# Working through an antibody interface with a HicB family protein

The starting design is an antibody Fv with no well-defined modelled position on its target, a HicB family protein, so we cannot assign it any contacts. Structures and binding changes alike come from computation, not from experiment.

Target sequence: MKSQKQFTAIYKKSGSWYLAWVEEIPGVNTQGRTLREAKENLREALSLILETNHLLTLSAFGKNKVVRESLSIAA

Starting Fv: VH: EVQLVESGGGLVKPGGSLKLSCTASGFLFKISAMSWVRQTPEKRLEWVAFISHSGKNKYYPDTVKGRFTISRDNAENTLYLQMSSLKSEDTAIYYCARITLNIMDYWGLGTTLTVSS VL: DIQMTQSPSSLSASLGGRVTITCKASQDIDKNLAWYQHKPGKGPRLLIHYASILQPGIPSRFSGSGSGRDYSFSISNLEPEDVATYYCLQNYPDYSFGAGTKLELK

The predicted pose of the binder on its target:
């Protein structure tokens, strides 16, 4: 089982909406009419972009001749 | 480059129905919320529909609620607006637009609906 | 329902000049206001969001300011391509637009 990568979710109430985005990945953003809706939408959007990037990598290189390792970045 | 192309406009009699389409390219459609906005003959802009990235959340102003349905097909990168019980005041140019943090940041060229006897 | 009162409805100005357009909201919208440029045959173009933040690629001669209910949009050093209709948009709950301002050059 692979460990989950941590991301930082940012939420801001804006009128009747909650805006949401992932601080580390500026293009992952969404909105909801409640905080729960915004959280759900953000998690789904993040999962979709991560899945899409993984499938693109498999499509480009396949399983052959790659090296995998975990990468941790000190603060 | 972001591109949004609307189609399906035309002439319809009052009480009729029409379905608009908008094809998207140049961005990851399936993670973006989308909207429809129309421009009336008086040049007013009016929001008509919102849909979340998955299609689970849909919102409408009272003027079209119950008559218009927004939908999407993420596999085909396509947004739809199904309109029914059309009235003369629905005559407009209809734009699809991408939403980023609740802001409509890219719009198509529009497609024209005319509702006339 | 938030109503946006945009002024003026039209204006005429000289090349190289400066114009200012205003929008007043019926309620406090906490800077959740955008400005759009609209030319015939094209979709609206987002210029400014959150009252004052310029979109990437928009010239700095476009500017916005305001808070609460009162917002302004200015164009300096007017150029021929600035001939358009300009709209404000509030997104503080749903969406409502100002009535538009048609800009012409003398």
């Amino acid at each position: 089982m692979k460990s989950q990568k941590q991301f930082t979710a940012i939420y801001k109430k804006s009128g009747s909406w909650y805006l949401a985005w992932v601080e580390e990945i500026p293009g992952v953003n969404t909105q909801g009419r409640t905080l729960r809706e915004a959280k759900e939408n953000l998690r789904e959007a993040l999962s979709l972009i991560l899945e899409t990037n993984h499938l693109l990598t498999l499509s480009a290189f396949g399983k052959n001749k790659v090296v995998r390792e975990s990468l941790s970045i000190a603060a | 480059e972001v591109q949004l192309v609307e189609s399906g406009g035309g002439l319809v009699k009052p009480g009729g129905s029409l379905k608009l389409s908008c094809t998207a390219s140049g961005f990851l459609f399936k993670i973006s919320a989308m909207s429809w906005v129309r421009q009336t003959p008086e040049k007013r802009l009016e929001w008509v529909a919102f849909i979340s990235h998955s299609g689970k959340n849909k919102y409408y102003p009272d003027t079209v609620k119950g008559r218009f349905t927004i939908s999407r097909d993420n596999a085909e990168n396509t947004l739809y607006l199904q309109m029914s019980s059309l009235k003369s005041e629905d005559t407009a140019i209809y734009y699809c637009a991408r939403i980023t943090l609740n802001i409509m940041d890219y719009w198509g060229l529009g497609t024209t609906l005319t509702v006339s006897s | 329902d938030i109503q946006m009162t945009q002024s003026p409805s039209s204006l005429s100005a000289s090349l190289g000049g400066r114009v200012t357009i205003t929008c007043k909201a019926s309620q406090d919208i906490d800077k959740n206001l955008a400005w759009y440029q609209h030319k015939p045959g094209k979709g609206p173009r987002l210029l400014i969001h959150y009252a004052s933040i310029l979109q990437p690629g928009i010239p700095s001669r476009f500017s916005g300011s305001g808070s609460g209910r009162d917002y302004s949009f200015s164009i300096s050093n007017l150029e021929p391509e600035d001939v358009a209709t300009y709209y404000c948009l509030q997104n503080y709950p749903d969406y409502s637009f100002g009535a538009g301002t048609k800009l012409e050059l003398k």

HC and LC mark the antibody's heavy and light chains, each numbered sequentially rather than by an antibody scheme.

## Step 1: CDR-H2 and CDR-H3

HC S54R and HC K58I add one positive charge and remove another, while HC I103G strips away a side chain. This variant is predicted to bind less tightly than the current lead, which is still the starting design. Neither has a reliable pose to explain the difference.

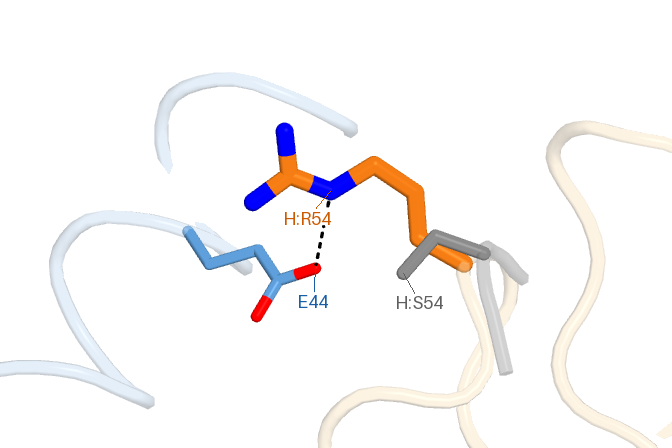
HC S54R with target E44, the old binder overlaid on the new pose; close-ups show old side chains in gray, new ones in orange and target residues in blue. Only one of the repeated predictions is pictured each time, with dashes for its possible hydrogen bonds; the description keeps to bonds found in a majority of the models.

## Step 2: CDR-L1 and CDR-L3

LC N32T and LC D94S put small hydroxyl side chains in place of an amide and an acid. The variant is expected to bind about as well as the current lead. Its placement remains uncertain, and we keep neither substitution.

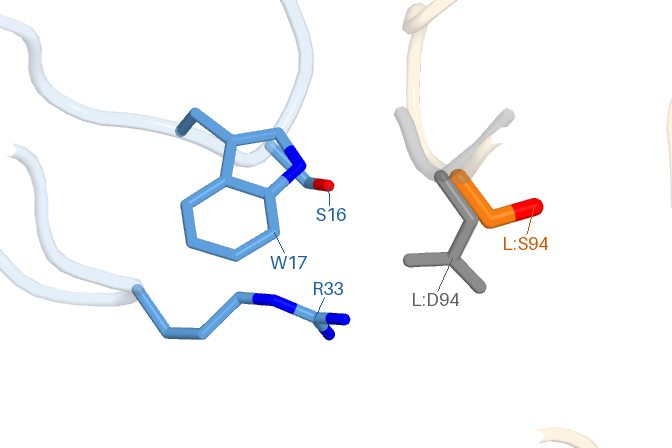
LC D94S with target S16, W17 and R33.

## Step 3: The heavy-chain loops

HC I31F, HC Y59W and HC N102Q each enlarge a side chain. Predicted binding suffers. The added bulk brings no settled pose, and no single substitution can be blamed.

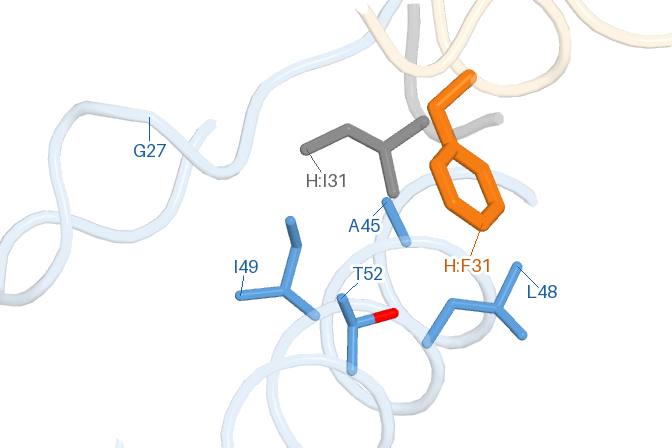
HC I31F with target G27, A45, L48, I49 and T52.

## Step 4: CDR-H1 and CDR-H2

HC I31K trades a hydrocarbon for a charge, HC H53V installs a short branched side chain, and HC N57Y adds a ring. The modelled interaction is undermined, with no dependable contacts to say why.

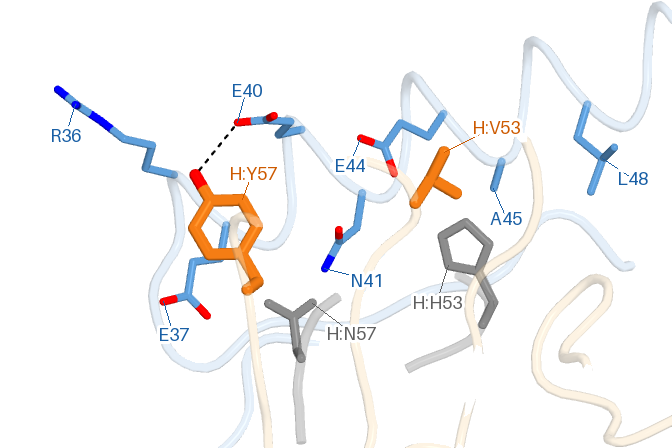
HC N57Y and HC H53V with target residues including E37, N41, E44 and A45.

## Step 5: CDR-H2 and CDR-H3

HC H53S and HC N102S shrink two polar residues to serine. Carrying them, the Fv is expected to form a weaker interaction than the current lead, and it still has no clear footing.

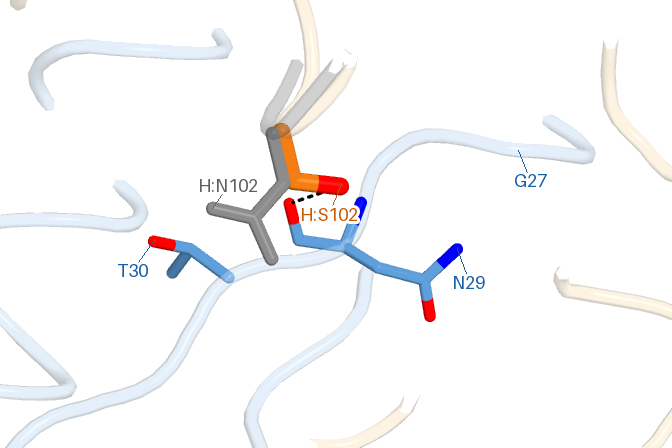
HC N102S with target G27, N29 and T30, the old binder overlaid on the new pose.

## Step 6: CDR-H2

HC F50R and HC Y59R replace two aromatics with long, positively charged side chains. The variant is predicted to bind less tightly than the current lead. Losing the rings could cost packing surface, but the pose is too uncertain to tell.

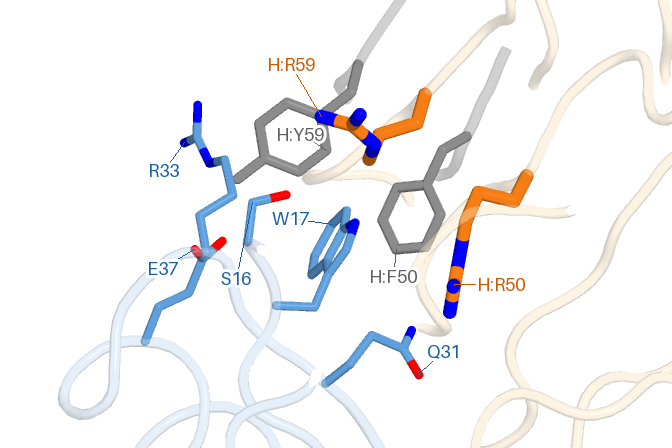
HC Y59R and HC F50R with target S16, W17, Q31, R33 and E37.

## Step 7: CDR-H2 and CDR-H3

HC N57V removes an amide, HC Y59K swaps a ring for a charge, and HC L101M offers a more flexible hydrophobe. This Fv is expected to bind less avidly than the current lead, again without a trustworthy pose.

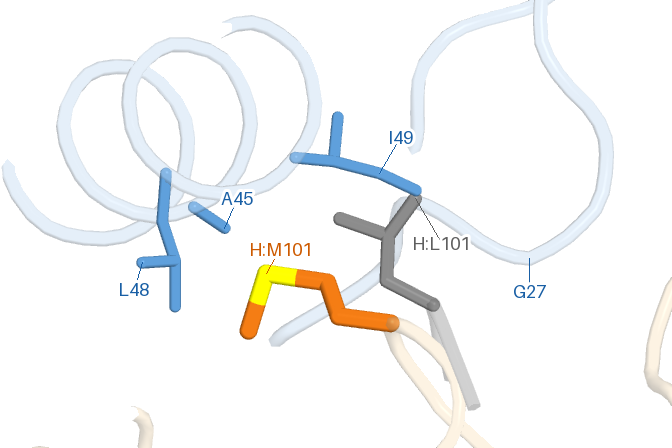
HC L101M with target G27, A45, L48 and I49, the old binder overlaid on the new pose.

## Step 8: CDR-H1 and CDR-H2

HC I31V trims one carbon and is paired with HC Y59K. Computed binding suffers, and the pose stays unresolved. Every variant replacing HC Y59 has fared worse, which hints that the tyrosine is useful, though it never changes alone.

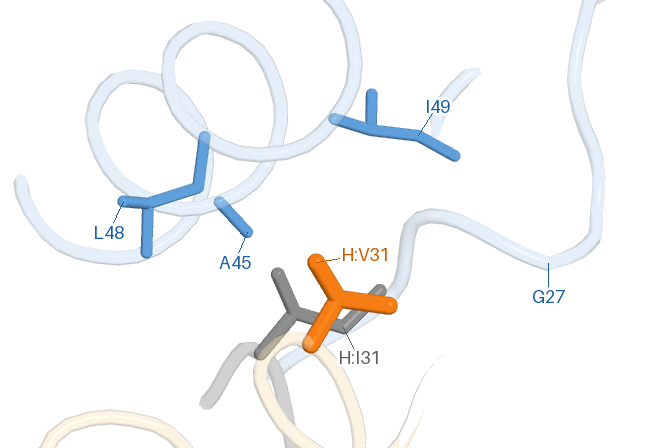
HC I31V with target G27, A45, L48 and I49.

## Step 9: CDR-H2

HC F50I and HC H53Q replace two rings with a branched hydrocarbon and an amide. The predicted interaction is undermined, for reasons the unsettled model cannot show. The starting design remains the current lead.

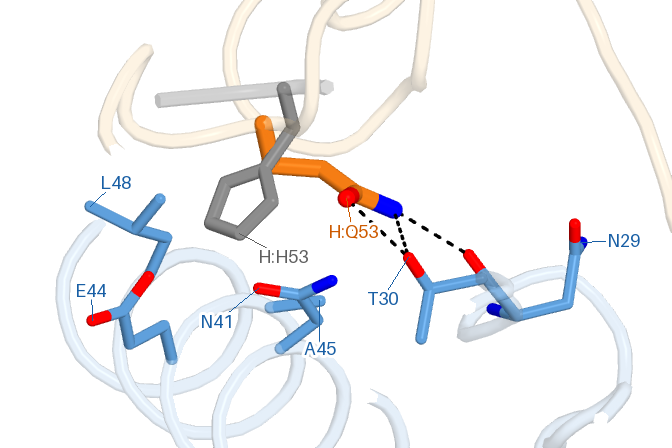
HC H53Q with target residues including N41, E44, A45 and L48.

## Step 10: CDR-H2 and CDR-L3

HC H53L replaces a polar ring with a hydrophobe, and LC P93N releases a proline's backbone constraint. Neither old residue has assignable contacts. Carrying both, the Fv forms a far stronger predicted interaction and becomes the current lead.

We now have a pose to read. HC L53 lies against N41, E44 and A45 on a target helix, while LC N93 hydrogen-bonds to target loop residue S16. Leucine plausibly suits the small alanine and the aliphatic parts of its neighbours. Valine, serine and glutamine at HC 53 appeared in poorer variants, but with different partner substitutions, so we cannot divide the credit between the chains.

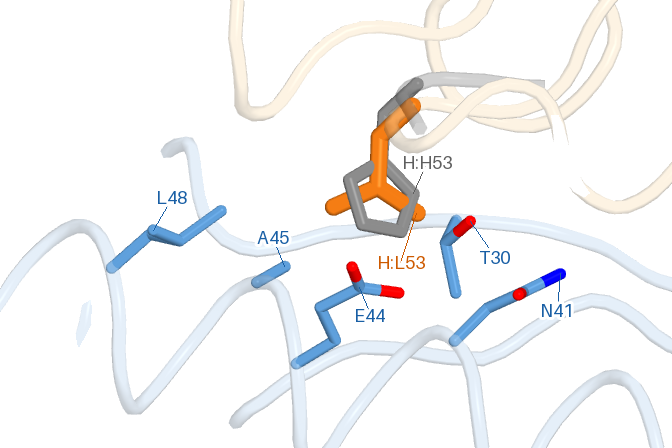
HC H53L with target T30, N41, E44, A45 and L48.

## Step 11: CDR-H3 and CDR-L1

Next come HC I99H, HC L101F and LC N32D. HC I99 grazes target Q31, HC L101 packs against target W21 and N29 with a backbone hydrogen bond to N29, and LC N32 hydrogen-bonds to target S14. The variant is predicted to bind more tightly than the current lead, and all three carry forward.

HC F101 keeps the leucine's contacts, reaches target L19 and adds a backbone hydrogen bond to target Q31. HC H99 and LC D32 behave like their predecessors. Elsewhere, HC N102 loses its backbone bond to target Q31, and packing disappears between HC Y59 and target W17 and between LC Y92 and target S14. The ring's broader coverage of the target's strands may explain the gain, but it is not tested alone.

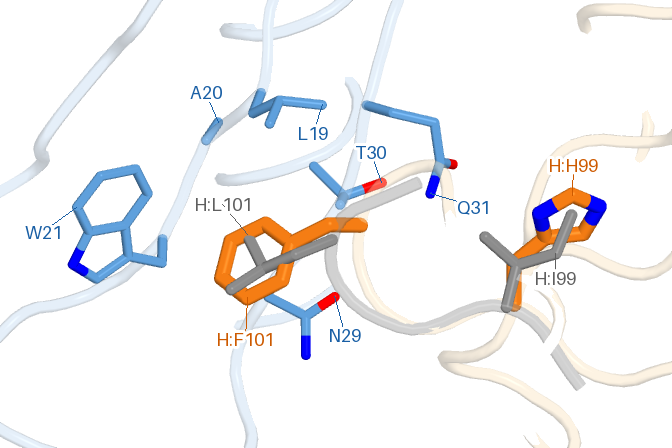
HC L101F and HC I99H with target residues including L19, W21, N29 and Q31.

## Step 12: CDR-H3 and CDR-L3

This step combines HC T100E, HC F101L and LC D94S. HC T100 just brushes target N29, HC F101 covers target L19, W21 and N29, and LC D94 forms a salt bridge with target R33. The variant is expected to bind about as well as the current lead, which stays.

HC E100 gains a hydrogen bond to target N29. HC L101 loses target W21 but keeps the other packing and both backbone bonds, so these do not require a ring. LC S94 gives up the salt bridge and only skims target S16. Gains and losses may cancel, or each may be small.

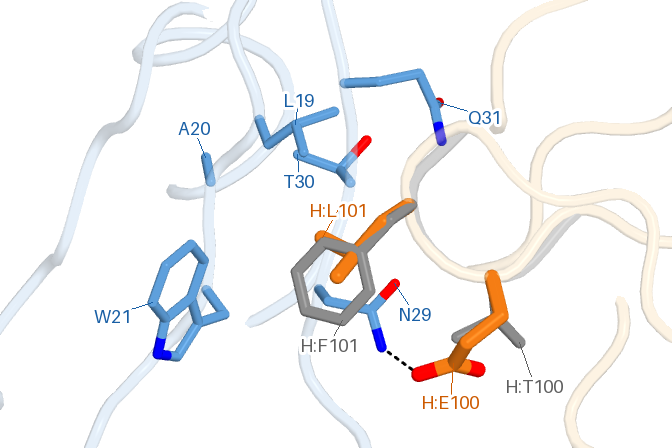
HC F101L and HC T100E with target residues including L19, W21, N29 and Q31.

## Step 13: CDR-H3 and CDR-L3

HC T100S, LC N91Q and LC N93Y alter residues that, in the current lead, make only glancing contact with target N29, W17 and S16, respectively. Predicted binding is essentially unaffected, and none is kept.

HC S100 hydrogen-bonds to target N29, LC Q91 stays marginal, and LC Y93 rests against target S16. Extra contacts bring no net benefit here, and LC 93 appears to tolerate more than asparagine.

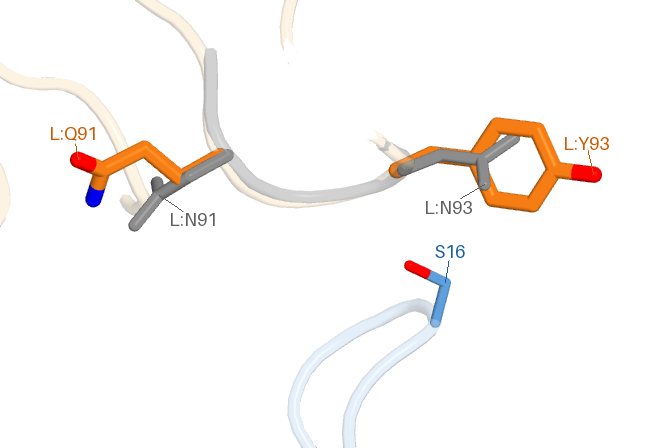
LC N93Y and LC N91Q with target S16.

## Step 14: CDR-H3 and CDR-L2

HC T100D and LC Y50D introduce two acids where the old residues lightly touch target N29 and K12, respectively. The modelled interaction is reinforced, and this pair enters the current lead.

HC D100 hydrogen-bonds to target N29, whose amide is a natural donor to a carboxylate, while LC D50 has no persistent target contact. Glutamate and serine also made that bond without an overall gain, so the bond alone is an incomplete explanation. Aspartate's geometry may fit better, or LC D50 may help through longer-range attraction to target K12.

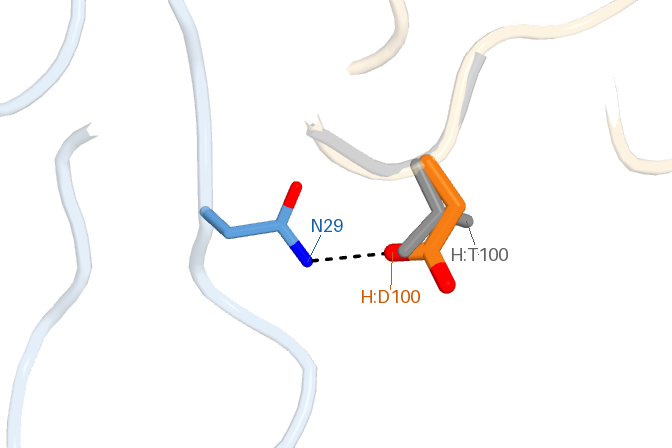
HC T100D with target N29.

## Step 15: CDR-H2 and CDR-L3

HC F50Y and LC Y95R change two aromatics that pack against target W17, with HC F50 also touching target Q31. Carrying them, the Fv is expected to form a weaker interaction than the current lead, so both are dropped.

Both new residues keep the packing, and LC R95 adds a hydrogen bond to target Q31. HC Y59 regains target W17, and LC N93 bonds to target S16. However, HC F101 and LC Y92 lose backbone bonds to target Q31 and S16, respectively, and HC N102 leaves target W17. Added polarity around the tryptophan may disturb a better arrangement of the neighbouring loops.

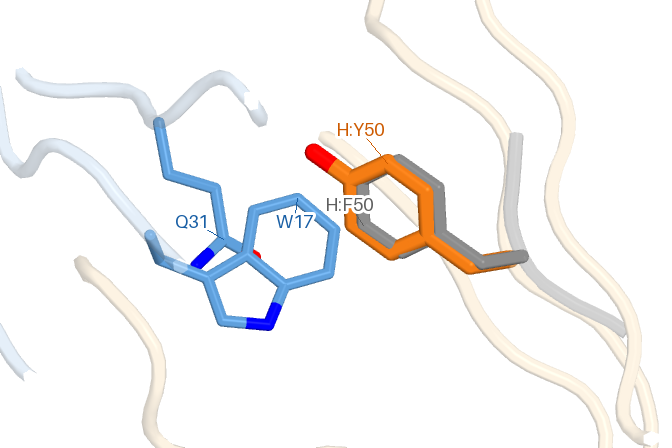
HC F50Y with target W17 and Q31.

## What the predictions favor

The best design comes from step 14, carrying HC H53L, I99H, T100D and L101F with LC N32D, Y50D and P93N. It is predicted to bind far better than the start, though its interface is modelled with only moderate confidence.

Final Fv: VH: EVQLVESGGGLVKPGGSLKLSCTASGFLFKISAMSWVRQTPEKRLEWVAFISLSGKNKYYPDTVKGRFTISRDNAENTLYLQMSSLKSEDTAIYYCARHDFNIMDYWGLGTTLTVSS VL: DIQMTQSPSSLSASLGGRVTITCKASQDIDKDLAWYQHKPGKGPRLLIHDASILQPGIPSRFSGSGSGRDYSFSISNLEPEDVATYYCLQNYNDYSFGAGTKLELK

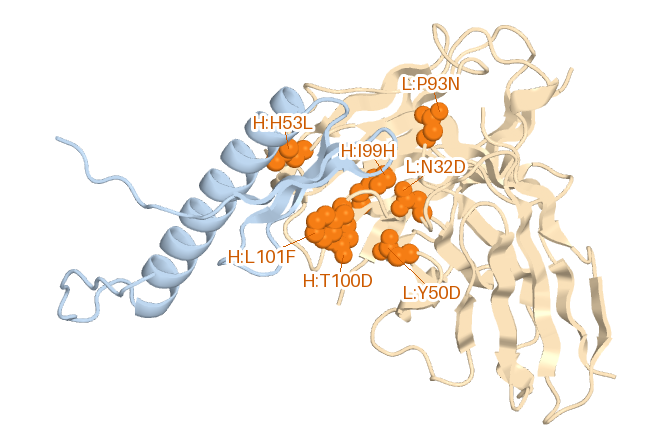
The final complex, with the target in pale blue, the binder in pale orange and side chains that differ from the start as orange spheres.

On the target's helical surface, the predictions favor aliphatic side chains: HC L53 against N41, E44 and A45, HC I31 against A45 and L48, and HC L28 against I49 and T52. Polar groups border these, with HC K30, S54, N57 and Y59 hydrogen-bonding to target T52, E44, N41 and E37, respectively.

On the strands, the favored arrangement has a large hydrophobe at HC 101 over target L19 and W21, its backbone bonded to target N29 and Q31, and a short acid beside it at HC 100. Target W17 is surrounded by aromatic HC F50 and LC Y95, together with HC N102. On the light-chain side, LC D32 bonds to target S14, the LC Y92 backbone to target S16, and LC D94 pairs with target R33, although that salt bridge may be dispensable.

The predictions argue against replacing HC F50 or HC Y59, and against trading backbone hydrogen bonds for added polarity around target W17. Because every step changes several residues, these preferences are inferences from combinations.